Client: The target is a methyltransferase domain-containing protein from an unclassified Mesorhizobium, possibly a single domain of it: MADKTPERLEWAAATLAPGPADHILEVGCGHGVLLSLLAERLTTGTITAIDRSDKMVAAARARNAGHIASGKIAIRQAELASADFSGKTFDRILAVNVNVFWLKPARELAALRRLIDAEGKLFLFFEPPSPAQAEPIAEKLAANLEANGFRVAHKTFIVLGSAQGVCIVANPA

My starting design is an 81-residue minibinder: MTKEELQEELSYLIQQIENKLEMYEYFFKEGLDKNKEDSIKKLEILLKIAKIAYEFADEEDKKRYKEAIKKIEELIKEIKQ

This is the structural model for those sequences.
Amino acid sequence: MADKTPERLEWAAATLAPGPADHILEVGCGHGVLLSLLAERLTTGTITAIDRSDKMVAAARARNAGHIASGKIAIRQAELASADFSGKTFDRILAVNVNVFWLKPARELAALRRLIDAEGKLFLFFEPPSPAQAEPIAEKLAANLEANGFRVAHKTFIVLGSAQGVCIVANPA
Amino acid sequence: MTKEELQEELSYLIQQIENKLEMYEYFFKEGLDKNKEDSIKKLEILLKIAKIAYEFADEEDKKRYKEAIKKIEELIKEIKQ
Repeated sequence: MADKTPERLEWAAATLAPGPADHILEVGCGHGVLLSLLAERLTTGTITAIDRSDKMVAAARARNAGHIASGKIAIRQAELASADFSGKTFDRILAVNVNVFWLKPARELAALRRLIDAEGKLFLFFEPPSPAQAEPIAEKLAANLEANGFRVAHKTFIVLGSAQGVCIVANPA
Repeated sequence: MTKEELQEELSYLIQQIENKLEMYEYFFKEGLDKNKEDSIKKLEILLKIAKIAYEFADEEDKKRYKEAIKKIEELIKEIKQ
């Protein structure tokens, strides 16, 4: 009963700020808590989500069964670099704590570049385990984005208990 | 919390532990860790969490927890050297 949504996910939903008709892609959706939050902001919009883990996809589907039945949410087991979205594009693309984007993301960013609408925005959220790691991760992420077909619009930092949240927002270049 | 809900949470937790460990490993190996004492303290907390969660995880996730525990212990040892 007293399950509280993690502060980082409430912050992510507020920062993403989707319009009610937006088409959203979440990469690495985990067990689907953020999907539930985002669905509340949509009327005609939709959410597509992927995760590499069969267990996470099963959990996310169970959590969001009503939204899946209505067609608002679609969840697939997939790896981003090899996933096929049949020519669909997205107004908002996000990932939360997906390390590949700051480590070695060329294939993943190439895939996102094909998936993002020309006016769309990419939101990459991280919660580094230490505040000292937040700026170096943000710098690597920004450099990776700029090298792979995106233009960084801004960076945001927030205190989340003893950790620090980072969000980098980018447009297709 | 049902047994299914607990296993879902433990599966999510090991994924989070693995992600954090990857960040710590990167920072240490690249010489970017500017506060090793803080890193050790946080890794020791992560280790305690992993050891507790290990006892409750299903057989598939127990393997991941066991590997994470080993890696956390090795990393702490390397940082202290």

Where does it sit?

Consultant: Its first helix runs from target His31, Lys55 and Met56 toward Trp102, Leu103, Pro129 and Ile137. Binder Asp58, Glu60 and Asp61 form salt bridges with target Lys55. All structures and binding effects here come from computation, not measurement.

Client: What about Y24T+E60M? Binder Tyr24 rests on target Pro129, and Glu60 has that salt bridge.

Consultant: The modelled interface deteriorates. Thr24 only grazes target Pro129 and Gln133, and Met60 makes no lasting contact. Losing either the ring or the charge could be responsible.

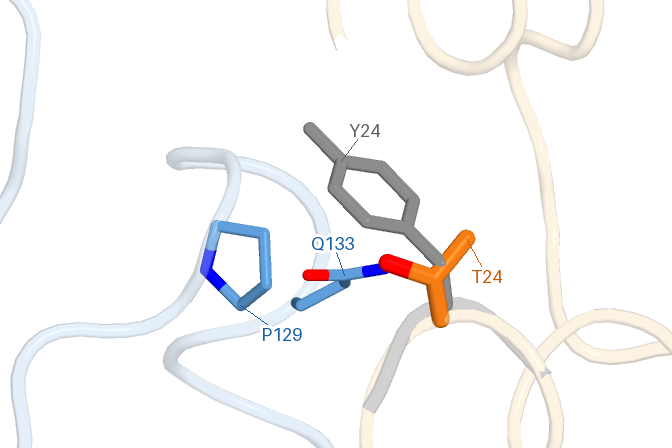
Y24T near target Pro129 and Gln133, with the old side chain gray, the new one orange and target residues blue. Only one of the repeated predictions is pictured each time, with dashes for its possible hydrogen bonds; the text counts only contacts that most of the models share.

Client: And Y24F alone, changing the ring against target Pro129?

Consultant: This mutant is expected to be a stronger binder and becomes the working design. Phe24 keeps the proline contact. Aromatic rings stack well on proline, and dropping the hydroxyl may avoid partly burying an unpaired polar group.

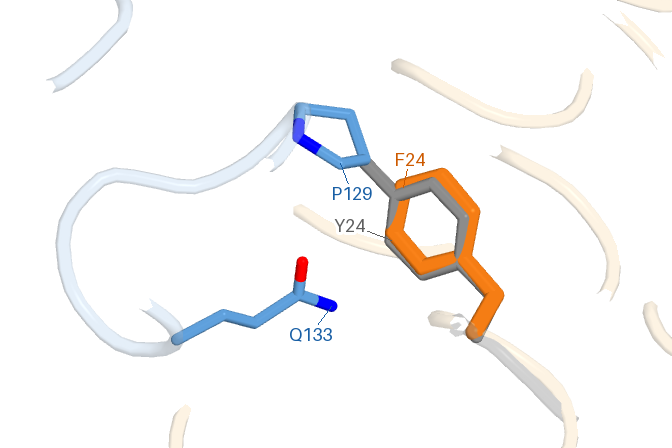
Y24F with target Pro129 and Gln133.

Client: Binder Tyr26 lies against target Trp102, Leu103 and Lys140. What does Y26L do?

Consultant: The modelled interface deteriorates sharply. Of those partners, Leu26 keeps only Leu103, and binder Glu9 loses its hydrogen bond to target His31. Leucine probably cannot cover the broad patch that the ring does.

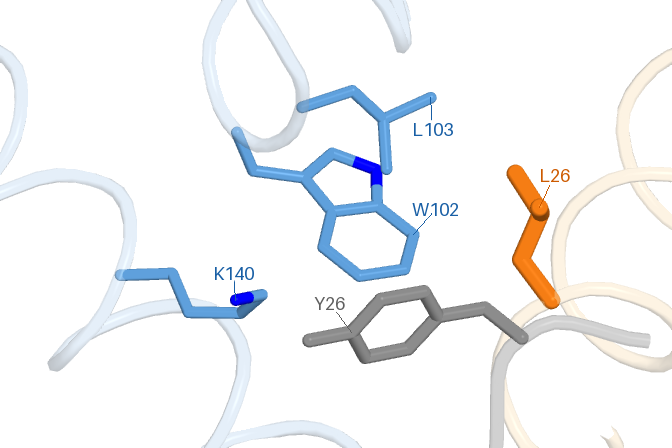
Y26L with target Trp102, Leu103 and Lys140.

Client: Y12M+F24A? Binder Tyr12 hydrogen-bonds to target Arg8 and touches Gly30, His31 and Met56, while Phe24 covers target Pro129.

Consultant: Expect a much weaker binder. Met12 keeps the packing but loses the hydrogen bond, and Ala24 falls short of the target. Either loss could matter.

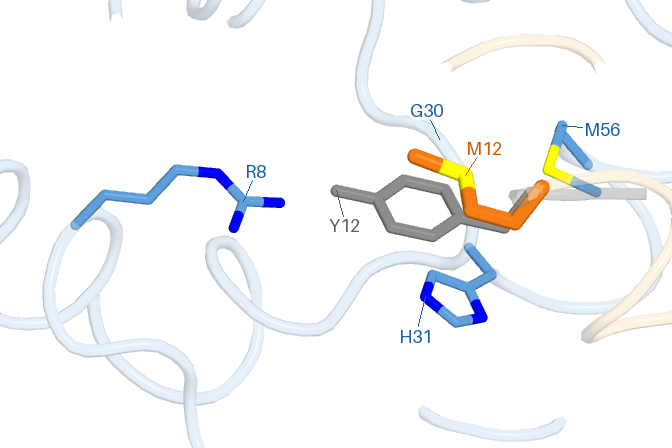
Y12M with target Arg8, Gly30, His31 and Met56.

Client: Take F27W+K42I. Binder Phe27 meets target Trp102, Gln133, Pro136 and Ile137, and Lys42 hydrogen-bonds to the target's Pro129 backbone.

Consultant: Here the modelled interface deteriorates. Trp27 keeps the same partners, while Ile42 touches target Ser130 and cannot donate that hydrogen bond. The cost might lie there or in tryptophan's bulk.

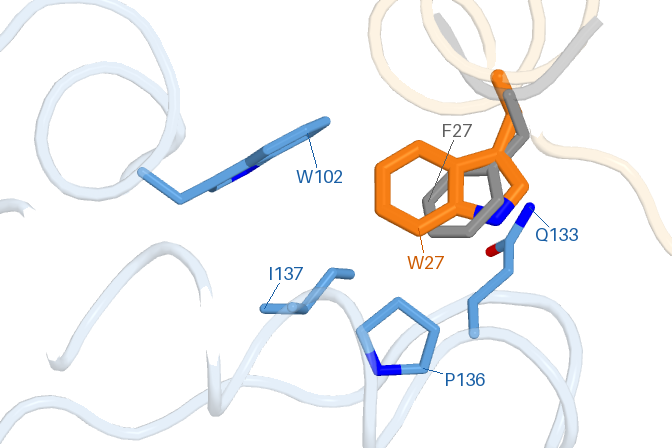
F27W with target Trp102, Gln133, Pro136 and Ile137.

Client: What if the same Phe27 changes alone, in F27T?

Consultant: Predicted binding is about the same, so Phe27 stays. Thr27 gives up target Trp102 and Ile137, still touches Pro136, and hydrogen-bonds to Gln133. That bond may offset the lost nonpolar contact.

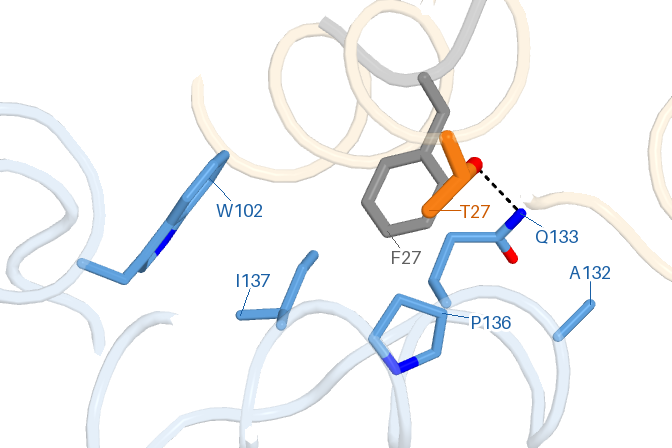
F27T with target Trp102, Ala132, Gln133, Pro136 and Ile137.

Client: Y26L+E60W? That replaces the ring by target Trp102, Leu103 and Lys140, and a salt bridge to Lys55.

Consultant: The mutant is expected to be a far weaker binder, and it shifts on the target. Leu26 touches target Asn99, Trp102 and Leu103, while Trp60 leans on Lys55 without pairing charges. Y26L is very costly alone, so it may explain much of this.

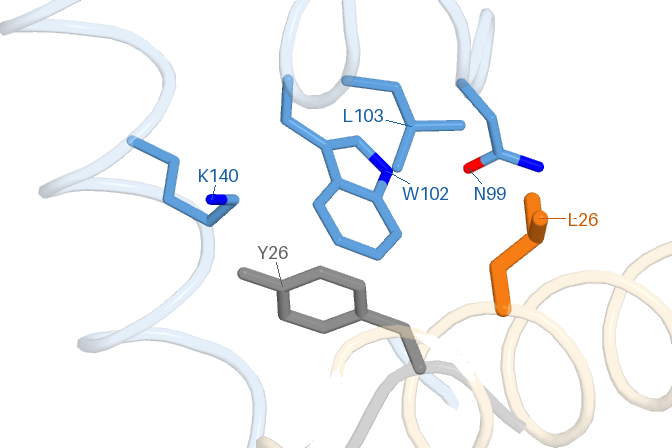
Y26L with target Asn99, Trp102, Leu103 and Lys140.

Client: How does F24I fare, replacing the ring on target Pro129?

Consultant: The modelled interface deteriorates. Ile24 still touches the proline, but binder Lys42 loses its hydrogen bond there and binder Met23 trades target Ile137 for Phe126. A branched side chain probably fits less well than a flat face.

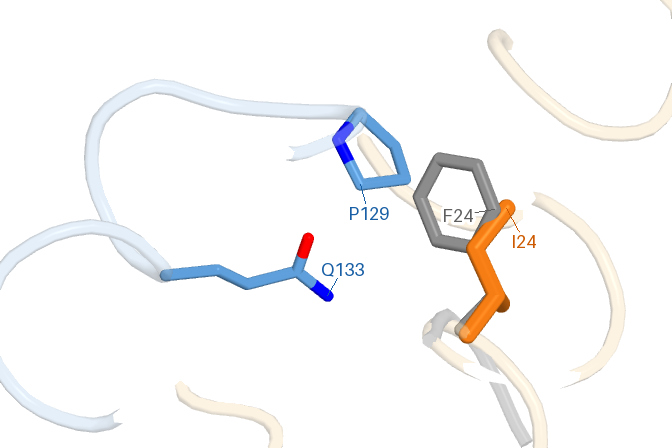
F24I with target Pro129 and Gln133.

Client: And F24W, at that same proline contact?

Consultant: The modelled interface holds about level, and Phe24 stays. Trp24 also lies on target Pro129, suggesting that an aromatic face suits this spot but extra size adds little.

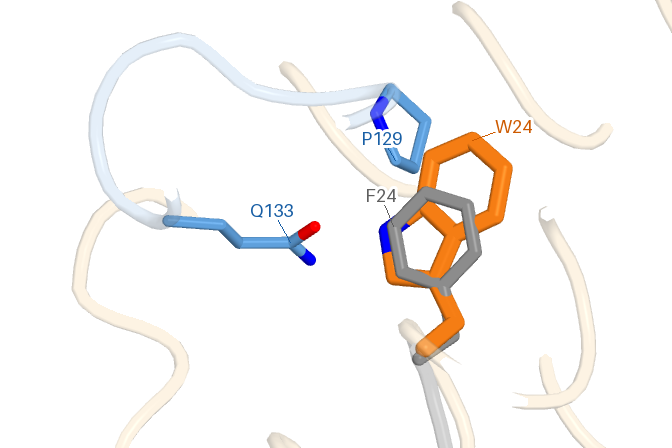
F24W with target Pro129 and Gln133.

Client: Consider F27L+D61Y. Binder Phe27 sits by target Trp102, Gln133, Pro136 and Ile137, and Asp61 pairs with target Lys55.

Consultant: A weaker binder is expected. Leu27 gains target Pro129 but leaves Trp102 and Pro136, while Tyr61 touches Lys55 without a salt bridge. The two effects cannot be separated.

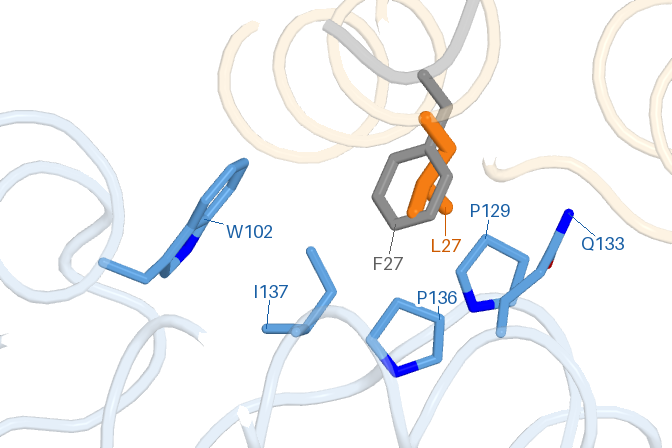
F27L with target Trp102, Pro129, Gln133, Pro136 and Ile137.

Client: N19D? Binder Asn19 hydrogen-bonds to the target's Asn97 backbone and, through its own backbone, to Asn99.

Consultant: Predicted binding hardly moves, so Asn19 stays. Asp19 keeps the Asn99 bond but loses the other, presumably because it lacks the amide donor. That bond seems dispensable.

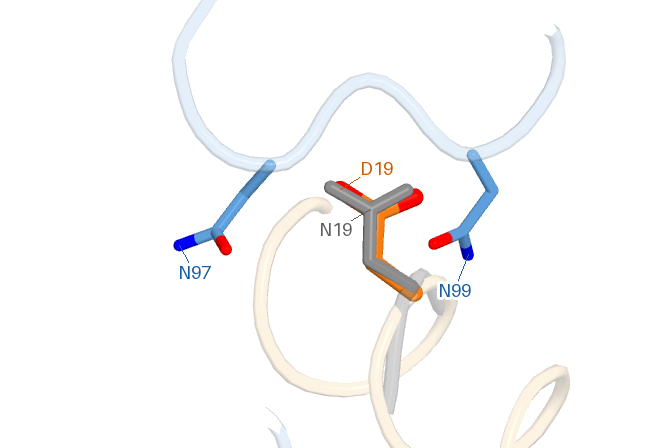
N19D with target Asn97 and Asn99.

Client: Binder Ser11 just brushes target Lys55 and Met56. What happens with S11F?

Consultant: The modelled interface deteriorates, although Phe11 settles against target Ser53, Lys55 and Met56. The contacts don't explain this; perhaps the ring crowds a largely polar spot.

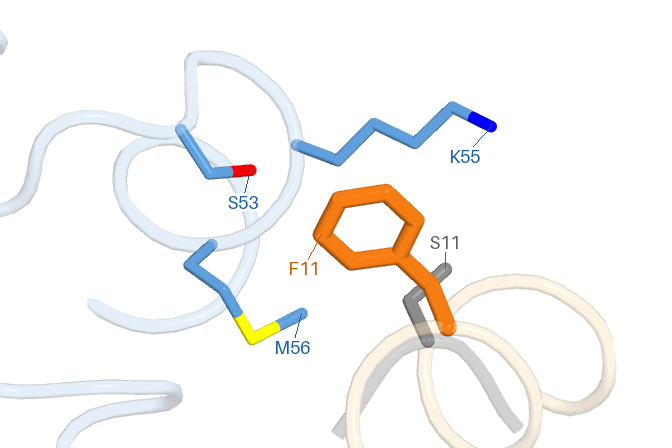
S11F with target Ser53, Lys55 and Met56.

Client: E8Y+K20D? Binder Glu8 touches target Ala59, and Lys20 touches target Pro129.

Consultant: The modelled interface improves, and this becomes the working design. Tyr8 covers target Ala58 as well as Ala59, Asp20 stays against Pro129, and binder Met23 gains target Phe126. A ring plausibly suits the alanines better than a carboxylate, but neither change can be credited alone.

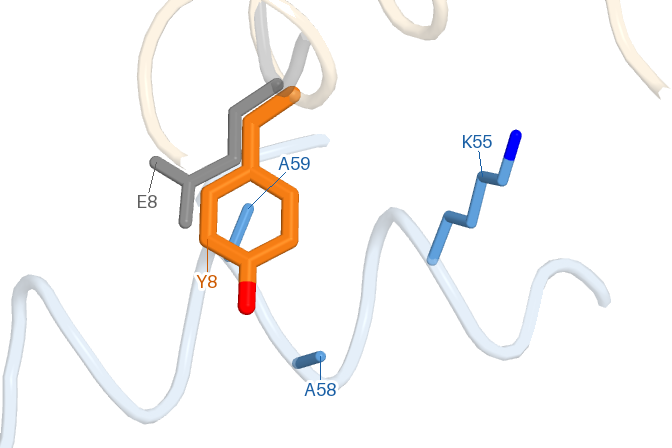
E8Y with target Lys55, Ala58 and Ala59.

Client: What about I17V+K42R? Binder Ile17 has no lasting target contact, and Lys42 now simply rests against target Pro129.

Consultant: Expected binding is essentially unchanged, so neither is kept. Val17 stays clear of the target, while Arg42 hydrogen-bonds to the target's Pro129 backbone and touches Ser130. An exposed bond may gain little over bonding to water.

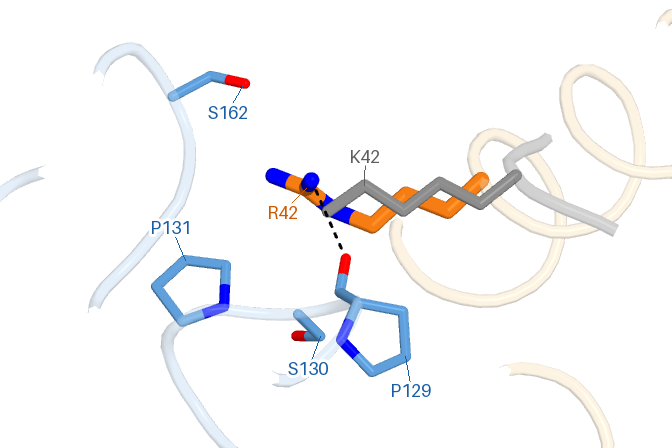
K42R with target Pro129, Ser130, Pro131 and Ser162.

Client: M23H+F27L? Binder Met23 nestles among target Asn99, Phe126, Pro128, Pro129 and Ile137, with Phe27 by target Trp102, Gln133, Pro136 and Ile137.

Consultant: This is expected to be a weaker binder. His23 touches target Trp102, Pro129, Gln133 and Ile137 but leaves Asn99, Phe126 and Pro128. Leu27 keeps only Gln133. Flexible methionine may fit this mostly nonpolar patch better, though F27L could also be responsible.

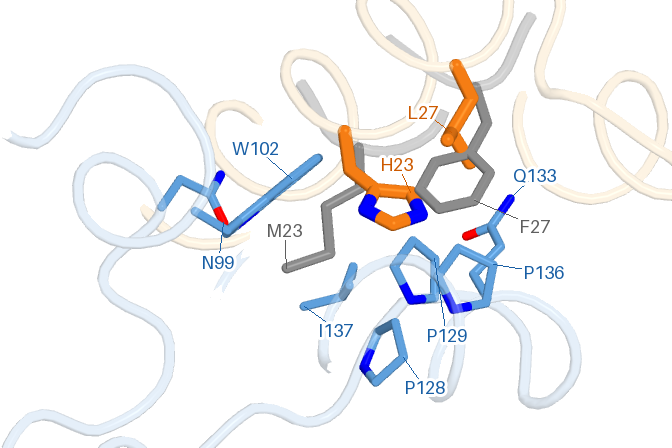
M23H+F27L with target Asn99, Trp102, Pro128, Pro129, Gln133, Pro136 and Ile137.

Client: Binder Leu32 sits in a loop without a persistent target contact. What does L32E do?

Consultant: The modelled interface is much the same, so Leu32 stays. Glu32 forms a salt bridge with target Lys140, but water probably screens a charge pair at the rim.

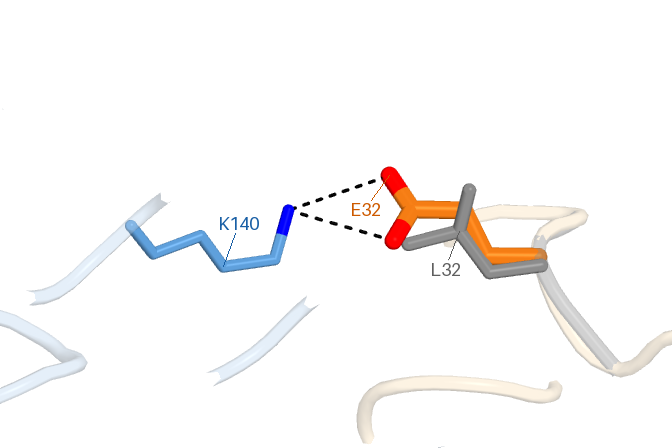
L32E with target Lys140.

Client: Which design comes out best?

Consultant: The one carrying E8Y+K20D+Y24F. It is expected to be a much stronger binder than the start, and its interface is predicted with confidence.

Its sequence is: MTKEELQYELSYLIQQIENDLEMFEYFFKEGLDKNKEDSIKKLEILLKIAKIAYEFADEEDKKRYKEAIKKIEELIKEIKQ

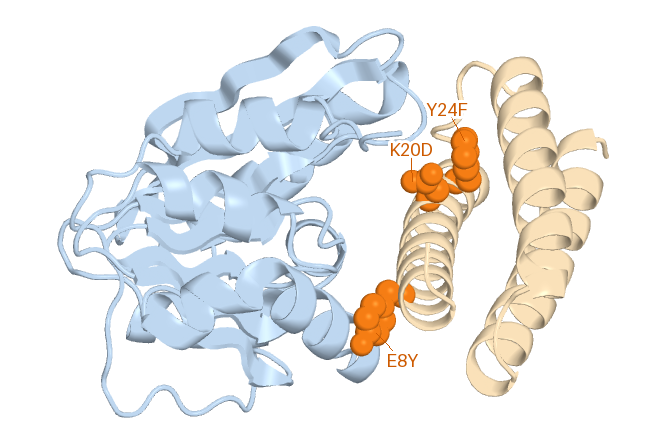
The final complex, with the target pale blue, the binder pale orange and side chains that differ from the start as orange spheres.

Client: So what does this target want from a binder?

Consultant: The predictions favor aromatic faces along the first helix: Tyr26 against target Trp102, Leu103 and Lys140, and phenylalanine or tryptophan at 24 on target Pro129. Binder position 27 accepts phenylalanine, or threonine bonding to target Gln133. Tyr8, over target Ala58 and Ala59, is favored together with Asp20.

On less direct evidence from combined changes, they favor keeping Tyr12 by target Arg8, Met23 in its nonpolar patch, a long basic side chain at 42, and acids at 60 and 61 around target Lys55. They disfavor leucine at 26, isoleucine at 24 and a bulky ring at 11, and show little return from adding polar contacts at the rim.